Side-chain swaps in a nanobody against a DUF4156 protein

The target was a DUF4156 domain-containing protein from a Candidatus Rokubacteria bacterium: MTRRREAITRAATIAVLLATLATGCSEPRWTLWELRGTDATKKQSGLERQFCETLREQAERNEREVVELFARIDRQVVAAGGRPEPMTRVPITYRCRRDGERLSAQAK

The starting binder was a 118-residue nanobody: QVQLQESGGGLVQAGGSLRLSCAASGTNISNYYVGWYRQAPGKEREFVATIIHRGGTFYADSVKGRFTISRDNAKNTVYLQMNSLKPEDTAVYYCAVISRSRSRPNYWGQGTQVTVSS

The predicted pose of the binder on its target:
């Protein structure tokens, strides 16, 4: 009786663990890409789609704030009669793509 | 791995002062623009102050004359001294380490709450 209950408990625990892993493995996985000019870099792979989109939105919001910061600093420097520092930063954008999809070279 | 740790937030009465700190590890902040942003409930995140890698300082109009940003390179830490605080200064304050170079990533802290009661 006790050994059978322990075996059933272990089997239930293993089944829950396997179901959890199988659920995660059965969904398409997504990669967050960072695009800087002509460069594309994987930031994180194996993501659930909604989580990838959450990370993408946060990263793009942060980039917009950085761009606005630089524009504000440059305006204040000009207003004070100075010359802004040269900018070598290109715009950074983010994309979520399914794992294994090729990033196309989009002209736009 | 770069990490930013904000501290010094809390509850303060209007007219009071607080000093925020942003301690960095994993990079030398003297080569970056380091700044403070804030976000109040229901509002967009807004710029507060920045110190650039050559030492210049820049402030939002709403805080000029009341807030002072400074850097201690030996401690790899940036400070925001906030004086004459007003209820409208209530927000989560974020530290950010930012470069004008495309080859360097940006870093953001987790935020520290500042609450100014009237």
């Amino acid at each position: 009786m006790t050994r059978r209950r322990e075996a059933i408990t272990r089997a239930a625990t293993i089944a829950v663990l396997l179901a959890t892993l199988a659920t995660g493995c059965s969904e398409p996985r997504w990669t967050l890409w960072e695009l800087r000019g002509t460069d594309a870099t994987k930031k994180q792979s194996g993501l659930e789609r909604q989580f990838c989109e959450t990370l993408r939105e946060q990263a793009e919001r942060n980039e917009r704030e950085v761009v606005e910061l630089f524009a504000r600093i440059d305006r204040q420097v000009v207003a004070a009669g100075g010359r802004p520092e040269p900018m070598t930063r290109v715009p950074i954008t983010y994309r979520c793509r399914r794992d294994g999809e090729r990033l196309s070279a989009q002209a736009k | 791995q770069v990490q930013l740790q904000e501290s010094g937030g809390g509850l303060v009465q209007a007219g009071g002062s607080l000093r925020l700190s942003c301690a960095a590890s994993g990079t030398n902040i003297s080569n970056y623009y380091v700044g403070w942003y804030r976000q109040a409930p229901g509002k967009e995140r807004e710029f507060v102050a920045t110190i650039i890698h050559r030492g210049g300082t820049f402030y939002a109009d709403s805080v000029k004359g009341r807030f002072t940003i400074s850097r201690d390179n030996a401690k790899n830490t940036v400070y925001l001294q906030m004086n004459s605080l007003k209820p409208e200064d209530t927000a989560v304050y974020y530290c950010a380490v930012i470069s004008r170079s495309r080859s360097r990533p940006n870093y953001w802290g987790q935020g520290t709450q500042v609450t100014v009661s009237s």

The site included a helical stretch of the target from Asn62 to Val77, where hydrophobic residues such as Leu69, Phe70 and Ile73 lay among charged ones. It also took in a loop from Glu85 to Val90 and strand residues including Glu34, Arg36 and Asp39. Numbering is sequential along each chain, not by an antibody scheme.

All structures and binding effects were model predictions, and experiments might show something different. In each round a script made one or more swaps in the parent sequence, meaning the best design so far. Swapped residues always belong to the binder.

Round 1. Glutamine went in place of Arg104, in CDR3, the third binding loop. The starting nanobody had no reliable placement on the target, so the arginine had no assignable partners. Predicted binding was essentially unchanged, and the swap was not kept. Removing this positive charge left the placement just as uncertain.

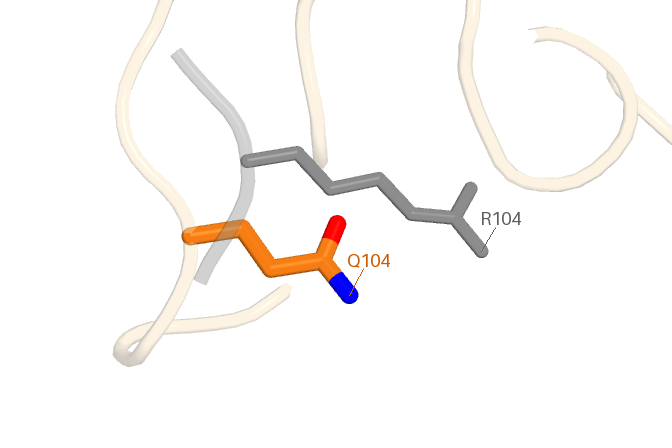
Glutamine (orange) in place of Arg104 (gray), with no target residue (blue in the close-ups) near enough to draw. These views use one predicted model apiece and draw its polar contacts as dashes; some don't hold up in repeat predictions, and the text doesn't count them.

Round 2. CDR2 received serine in place of Thr50 and tryptophan in place of Phe58, and CDR3 glycine in place of Ser99. None of the old residues had known contacts. Predicted binding was reduced. Without a trustworthy structure, the loss could not be traced to any one swap.

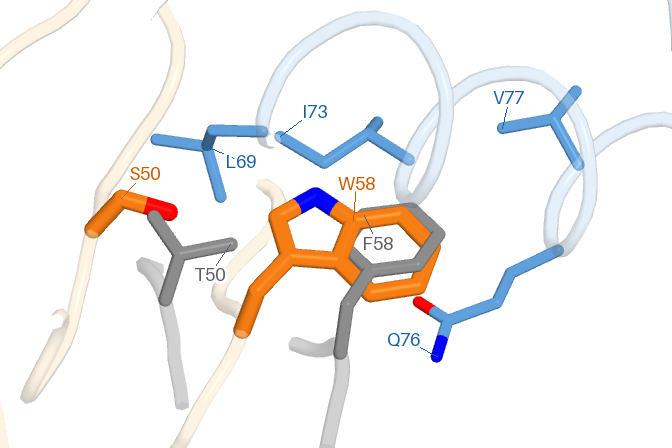
Tryptophan in place of Phe58 and serine in place of Thr50, with target Leu69, Ile73, Gln76 and Val77.

Round 3. The same unplaced parent sequence took tyrosine in place of Phe58, along with lysine in place of Arg100 and serine in place of Asn106 in CDR3. These fairly conservative swaps left predicted binding about the same and were set aside. No clear binding geometry emerged.

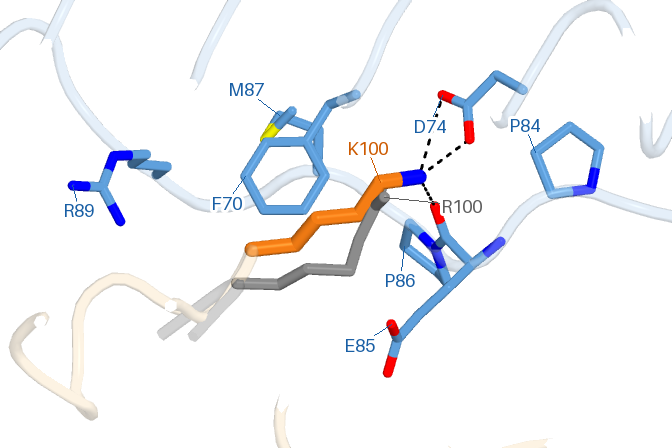
Lysine in place of Arg100, with target residues including Phe70, Asp74, Glu85 and Met87.

Round 4. Valine was tried in place of Tyr33, a CDR1 residue whose partners were undefined. The variant was predicted to bind about as well, and tyrosine stayed. With neither complex resolved, this said little about the value of the ring.

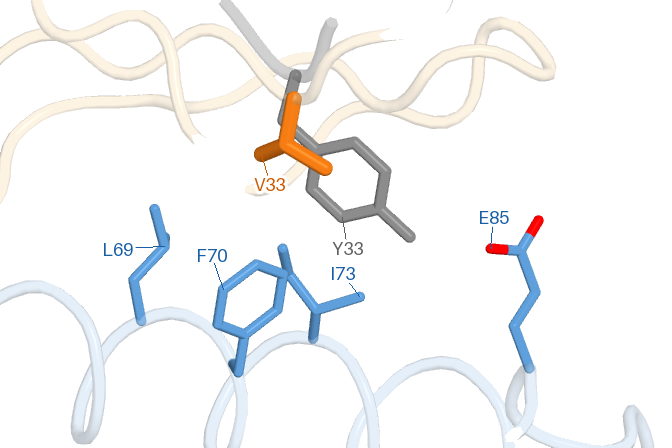
Valine in place of Tyr33, with target Leu69, Phe70, Ile73 and Glu85.

Round 5. Glutamine in place of Asn106 lengthened an amide side chain whose contacts were unknown. The result was a predicted loss, which the still uncertain structure could not explain.

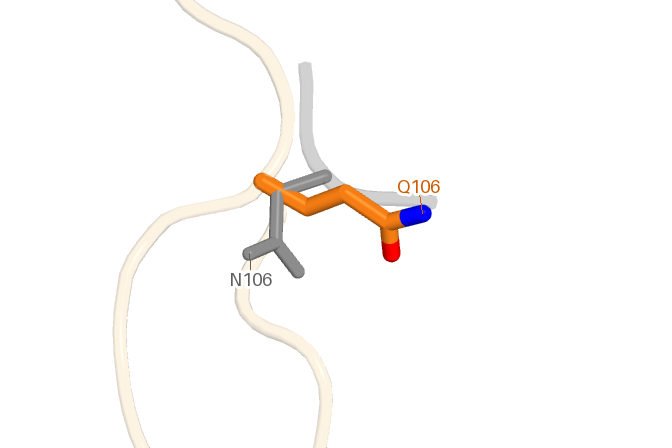
Glutamine in place of Asn106, with the old binder overlaid on the new pose and no target residue in range.

Round 6. Glutamate in place of the same Asn106 added both length and negative charge. Predicted binding was weaker. Again there were no dependable contacts to interpret.

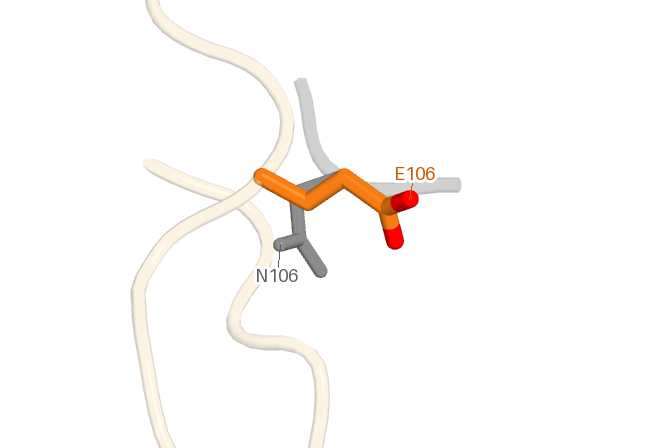
Glutamate in place of Asn106, with the old binder superposed on the new pose and no target residue close enough to show.

Round 7. Alanine in place of Ser101 was paired with glutamine in place of Asn106, both at CDR3 positions without established partners. The pair was predicted to bind worse. This matched the result for glutamine alone, so alanine apparently offered no rescue, and the placement stayed doubtful.

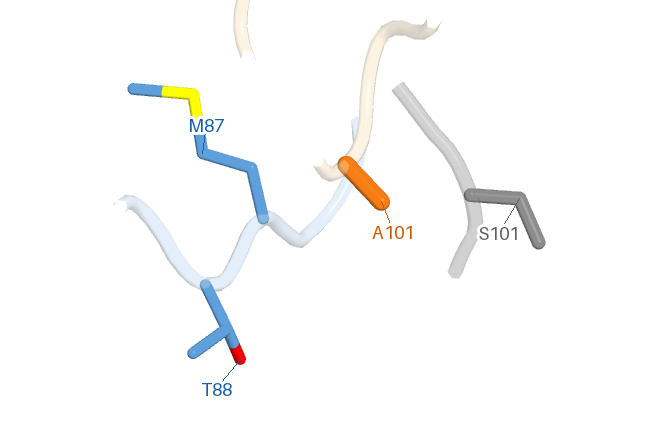
Alanine in place of Ser101, with target Met87 and Thr88 and the old binder overlaid on the new pose.

Round 8. Leucine in place of Phe58 and isoleucine in place of Asn106 introduced two aliphatic side chains where contacts remained undefined. Predicted binding was reduced, for no visible structural reason. The starting nanobody was still the parent sequence.

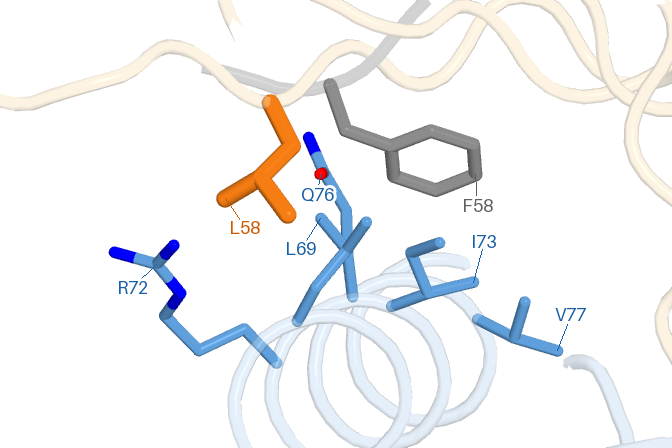
Leucine in place of Phe58, with target Leu69, Arg72, Ile73, Gln76 and Val77.

Round 9. Aspartate in place of Asn106, which still had no assignable partner, added negative charge at nearly the same size. Predicted binding improved, and this became the parent sequence. The nanobody now had a credible placement, with Asp106 forming a salt bridge to target Arg89 despite the like charge of target Glu63 nearby. Since glutamate had given a predicted loss, the position probably needed its charge on a short side chain.

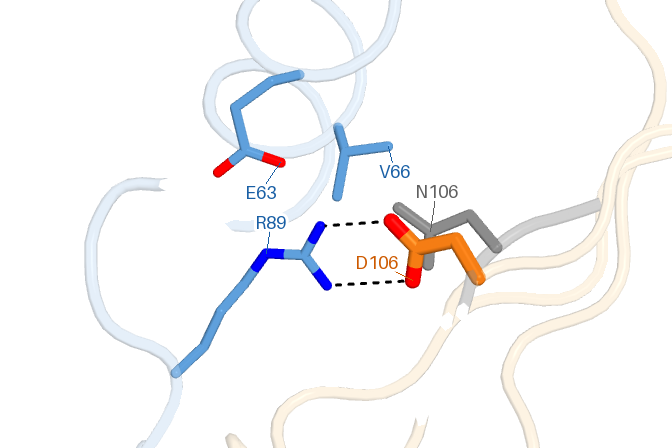
Aspartate in place of Asn106, with target Glu63, Val66 and Arg89.

Round 10. Tryptophan went in place of Phe58, which rested against target Ile73 and Gln76. The swap was predicted to weaken binding and was dropped. The larger ring also reached target Val77, but binder Tyr37, Arg45 and Ile98 lost contacts with target Glu65, Asn62 and Val66, respectively, and binder Glu44 approached the like-charged target Glu65. The added bulk may have shifted the nanobody along the helix, trading one local contact for several elsewhere.

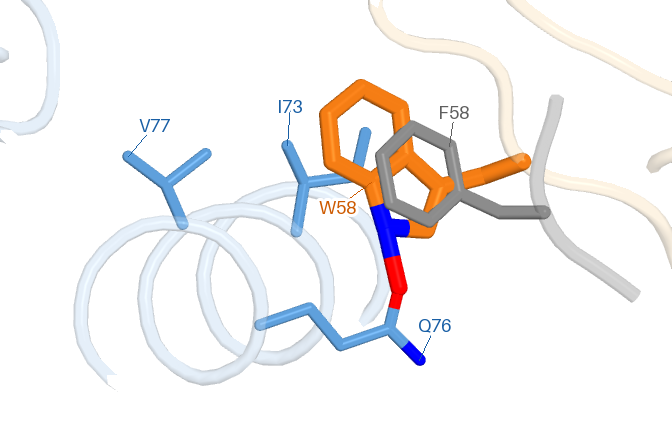
Tryptophan in place of Phe58, with target Ile73, Gln76 and Val77.

Round 11. CDR2 took glycine in place of Arg54, which only grazed target Glu85, and tyrosine in place of Phe58, which lay on target Ile73 and Gln76. Predicted binding was weaker. The placement became unreliable again, leaving no way to apportion the loss.

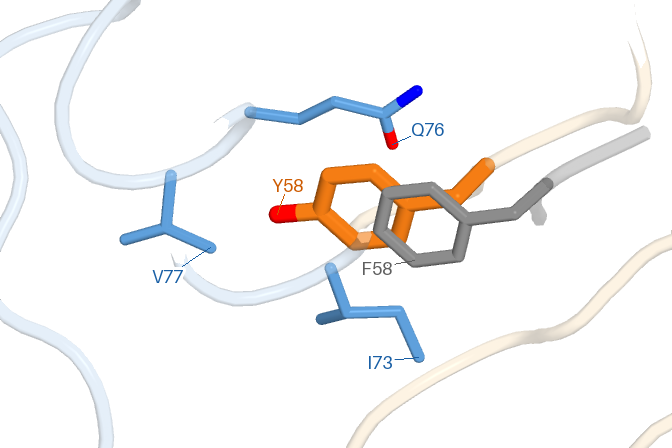
Tyrosine in place of Phe58, with target Ile73, Gln76 and Val77.

Round 12. Threonine went in place of Phe58, the ring on the target helix, and leucine in place of Asp106, the partner of target Arg89. A large predicted loss followed, and the complex was no longer well defined. Leucine cannot form a salt bridge and threonine offers less packing surface, so either or both could have been responsible.

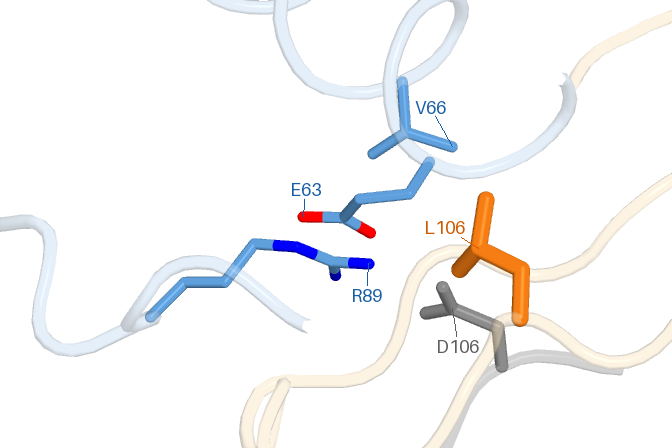
Leucine in place of Asp106, overlaid on the earlier design's pose, with target Glu63, Val66 and Arg89.

Round 13. Tryptophan in place of Phe58 was combined with methionine in place of Ile98, in CDR3. The phenylalanine had touched target Ile73 and Gln76, and the isoleucine target Val66 and Phe70. Predicted binding was much stronger, and both swaps were carried forward. Met98 kept those partners and added target Leu69, while Trp58 lay on target Ile73 alone. Binder Tyr37 gained a hydrogen bond to the backbone of target Glu65. At target Glu85, binder Arg100 exchanged a hydrogen bond to the backbone for a salt bridge, and binder His53 lost its hydrogen bond. Only Met98 separated this variant from that of round 10, so it made the difference, at least alongside Trp58. Its flexible, unbranched chain probably fitted the hydrophobic helix face better.

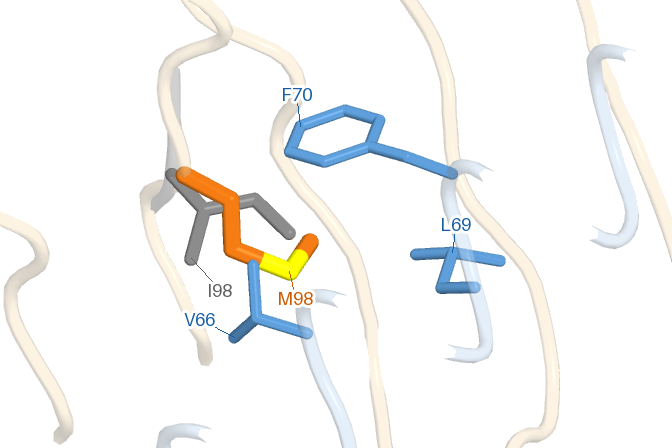
Methionine in place of Ile98, with target Val66, Leu69 and Phe70.

Round 14. CDR3 received aspartate in place of both Ser101 and Pro105. The serine had brushed target Arg36, Thr88 and Arg89, and the proline only target Arg36. The variant was predicted to bind far worse and was discarded. It could not be placed reliably, so contacts did not explain why acids near target arginines fared so poorly.

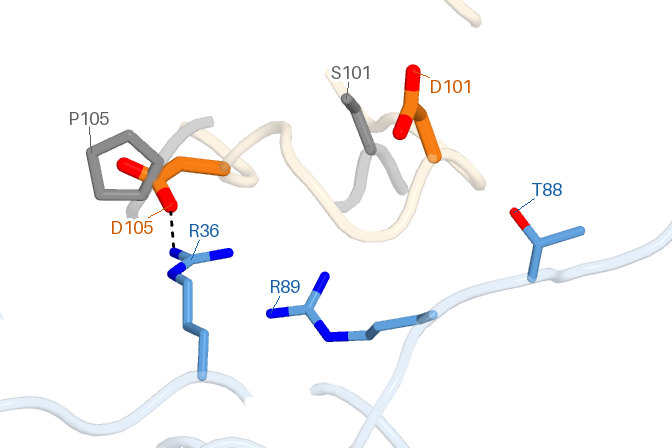
Aspartate in place of Pro105 and of Ser101, with target Arg36, Thr88 and Arg89.

Round 15. The swaps were threonine in place of Ile52, arginine in place of Ser101 and aspartate in place of Pro105. Ile52, in CDR2, had no consistent target contact, and the other two had only the light ones just described. Predicted binding improved, and all three entered the parent sequence. Asp105 formed a salt bridge with target Arg36, though near the like-charged target Glu34, while Thr52 and Arg101 engaged no more than their predecessors. Binder Arg102 gained a salt bridge to target Asp39, and Trp58 extended onto target Gln76 and Val77. The new charge pairs plausibly helped, but no swap was tested alone.

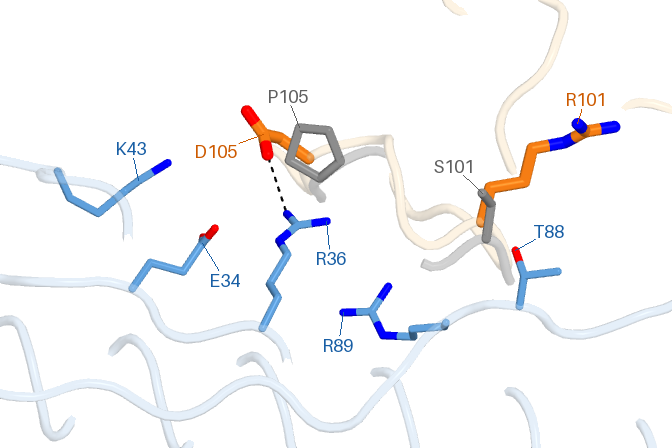
Aspartate in place of Pro105 and arginine in place of Ser101, with target Glu34, Arg36, Lys43, Thr88 and Arg89.

Round 16. Arginine went in place of His53, a CDR2 residue skimming target Glu85, and lysine in place of Arg100. Arg100 had packed against target Phe70, Glu85 and Met87, formed salt bridges with target Asp74 and Glu85, and paired its backbone with target Thr88 and Arg89. Predicted binding was reduced. Lys100 kept most of those contacts, but the Glu85 salt bridge passed to Arg53. Despite some new packing elsewhere, binder Tyr37 and Arg102 lost hydrogen bonds, and binder Arg104 drew near the like-charged target Arg36. Lysine may have spanned two acids less well than arginine's broad guanidinium group, although the swaps were not separated.

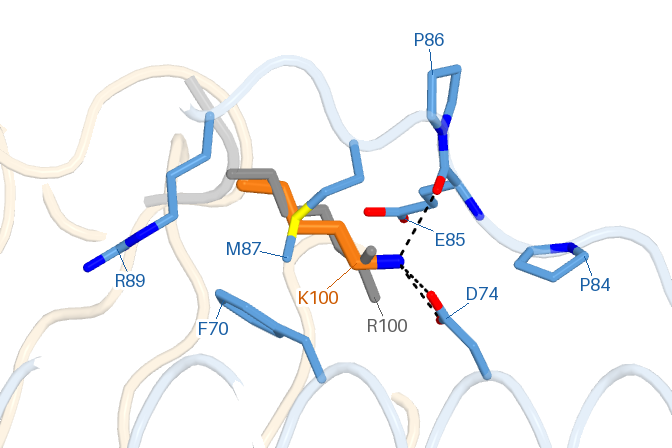
Lysine in place of Arg100, with target residues including Phe70, Asp74, Glu85, Met87 and Arg89.

Round 17. Tyrosine was put in place of Arg102, in CDR3. The arginine had a salt bridge to target Asp39, hydrogen bonds with target Arg36 and Thr88, and packing against target Thr88 and Val90. The outcome was a predicted loss, so arginine stayed. Tyrosine kept the other contacts and added packing, but offered Asp39 a hydrogen bond instead of a salt bridge. Binder Tyr37 also lost its bond to target Glu65. Charge pairing seemed to matter more here than extra surface.

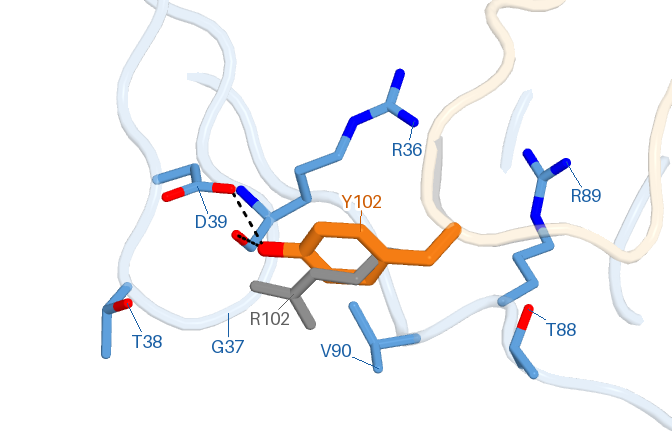
Tyrosine in place of Arg102, with target residues including Arg36, Asp39, Thr88 and Val90.

Round 18. Lysine went in place of both Arg54 and Arg104, and tyrosine in place of Asp105. Arg54 had lightly touched target Glu85, while the Arg104 backbone and the Asp105 side chain held target Arg36. Predicted binding was about unchanged, and the parent sequence stood. Both lysines kept the old contacts, and Tyr105 lay against target Glu34 and Arg36. Binder Phe47 left target Arg72, and binder Arg102 lost a hydrogen bond to target Arg36. Ring packing and relief of repulsion from target Glu34 may have offset the missing salt bridge.

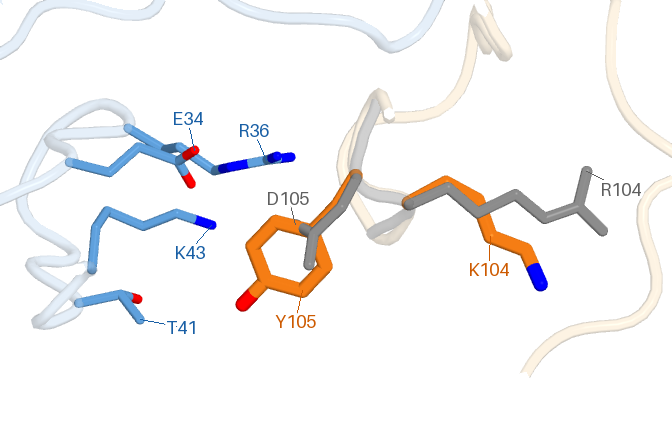
Tyrosine in place of Asp105 and lysine in place of Arg104, with target Glu34, Arg36, Thr41 and Lys43.

Round 19. Glycine was tried in place of Arg54, at the fringe of target Glu85, with aspartate in place of Arg101, which grazed target Arg36, Thr88 and Arg89. There was no clear predicted gain or loss, and neither swap was kept. Gly54 had no steady partner and Asp101 remained peripheral. Binder His53 gained a hydrogen bond to target Glu85, while binder Phe47 lost contact with target Arg72. Aspartates at both 101 and 105 were tolerated here, unlike in round 14, suggesting that their effect depended on the surrounding sequence.

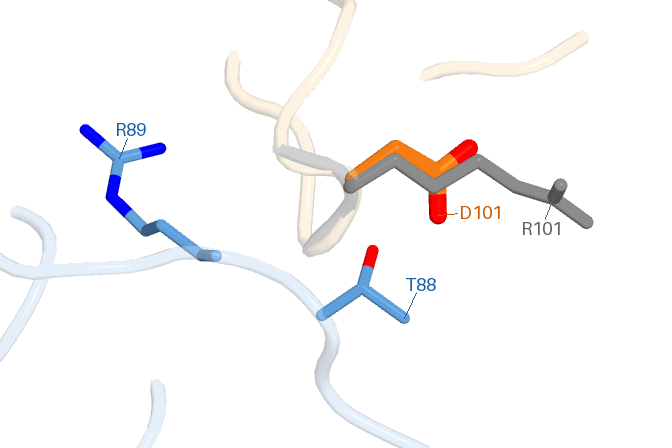
Aspartate in place of Arg101, with target Thr88 and Arg89.

The best design came from round 15 and was predicted to bind far better than the start. It carried Thr52, Trp58, Met98, Arg101, Asp105 and Asp106, and its interface was modelled with confidence.

Its sequence was: QVQLQESGGGLVQAGGSLRLSCAASGTNISNYYVGWYRQAPGKEREFVATITHRGGTWYADSVKGRFTISRDNAKNTVYLQMNSLKPEDTAVYYCAVMSRRRSRDDYWGQGTQVTVSS

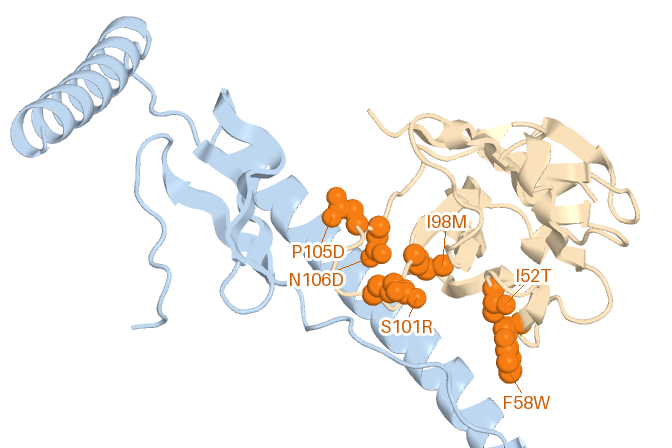
The final complex, with the target pale blue, the binder pale orange and side chains that differ from the start as orange spheres.

The predictions favored hydrophobic cover for the target helix: flexible Met98 on target Val66 and Leu69, with the binder's aromatic Tyr33, Phe47 and Trp58 alongside. Binder framework residues Tyr37, Arg45 and Trp108 held the polar end of the helix at target Asn62 and Glu65. In CDR3, the predictions favored precisely placed charges: a short acid at 106 for target Arg89, arginine at 102 for target Asp39, and probably arginine at 100 for target Asp74 and Glu85. Binder position 105 accepted aspartate or tyrosine against target Arg36, and positions 54 and 101 were permissive in the final design.

The predictions argued against longer or hydrophobic side chains at binder position 106, against tryptophan at 58 while isoleucine remained at 98, and against giving up the charge of Arg102 for more packing.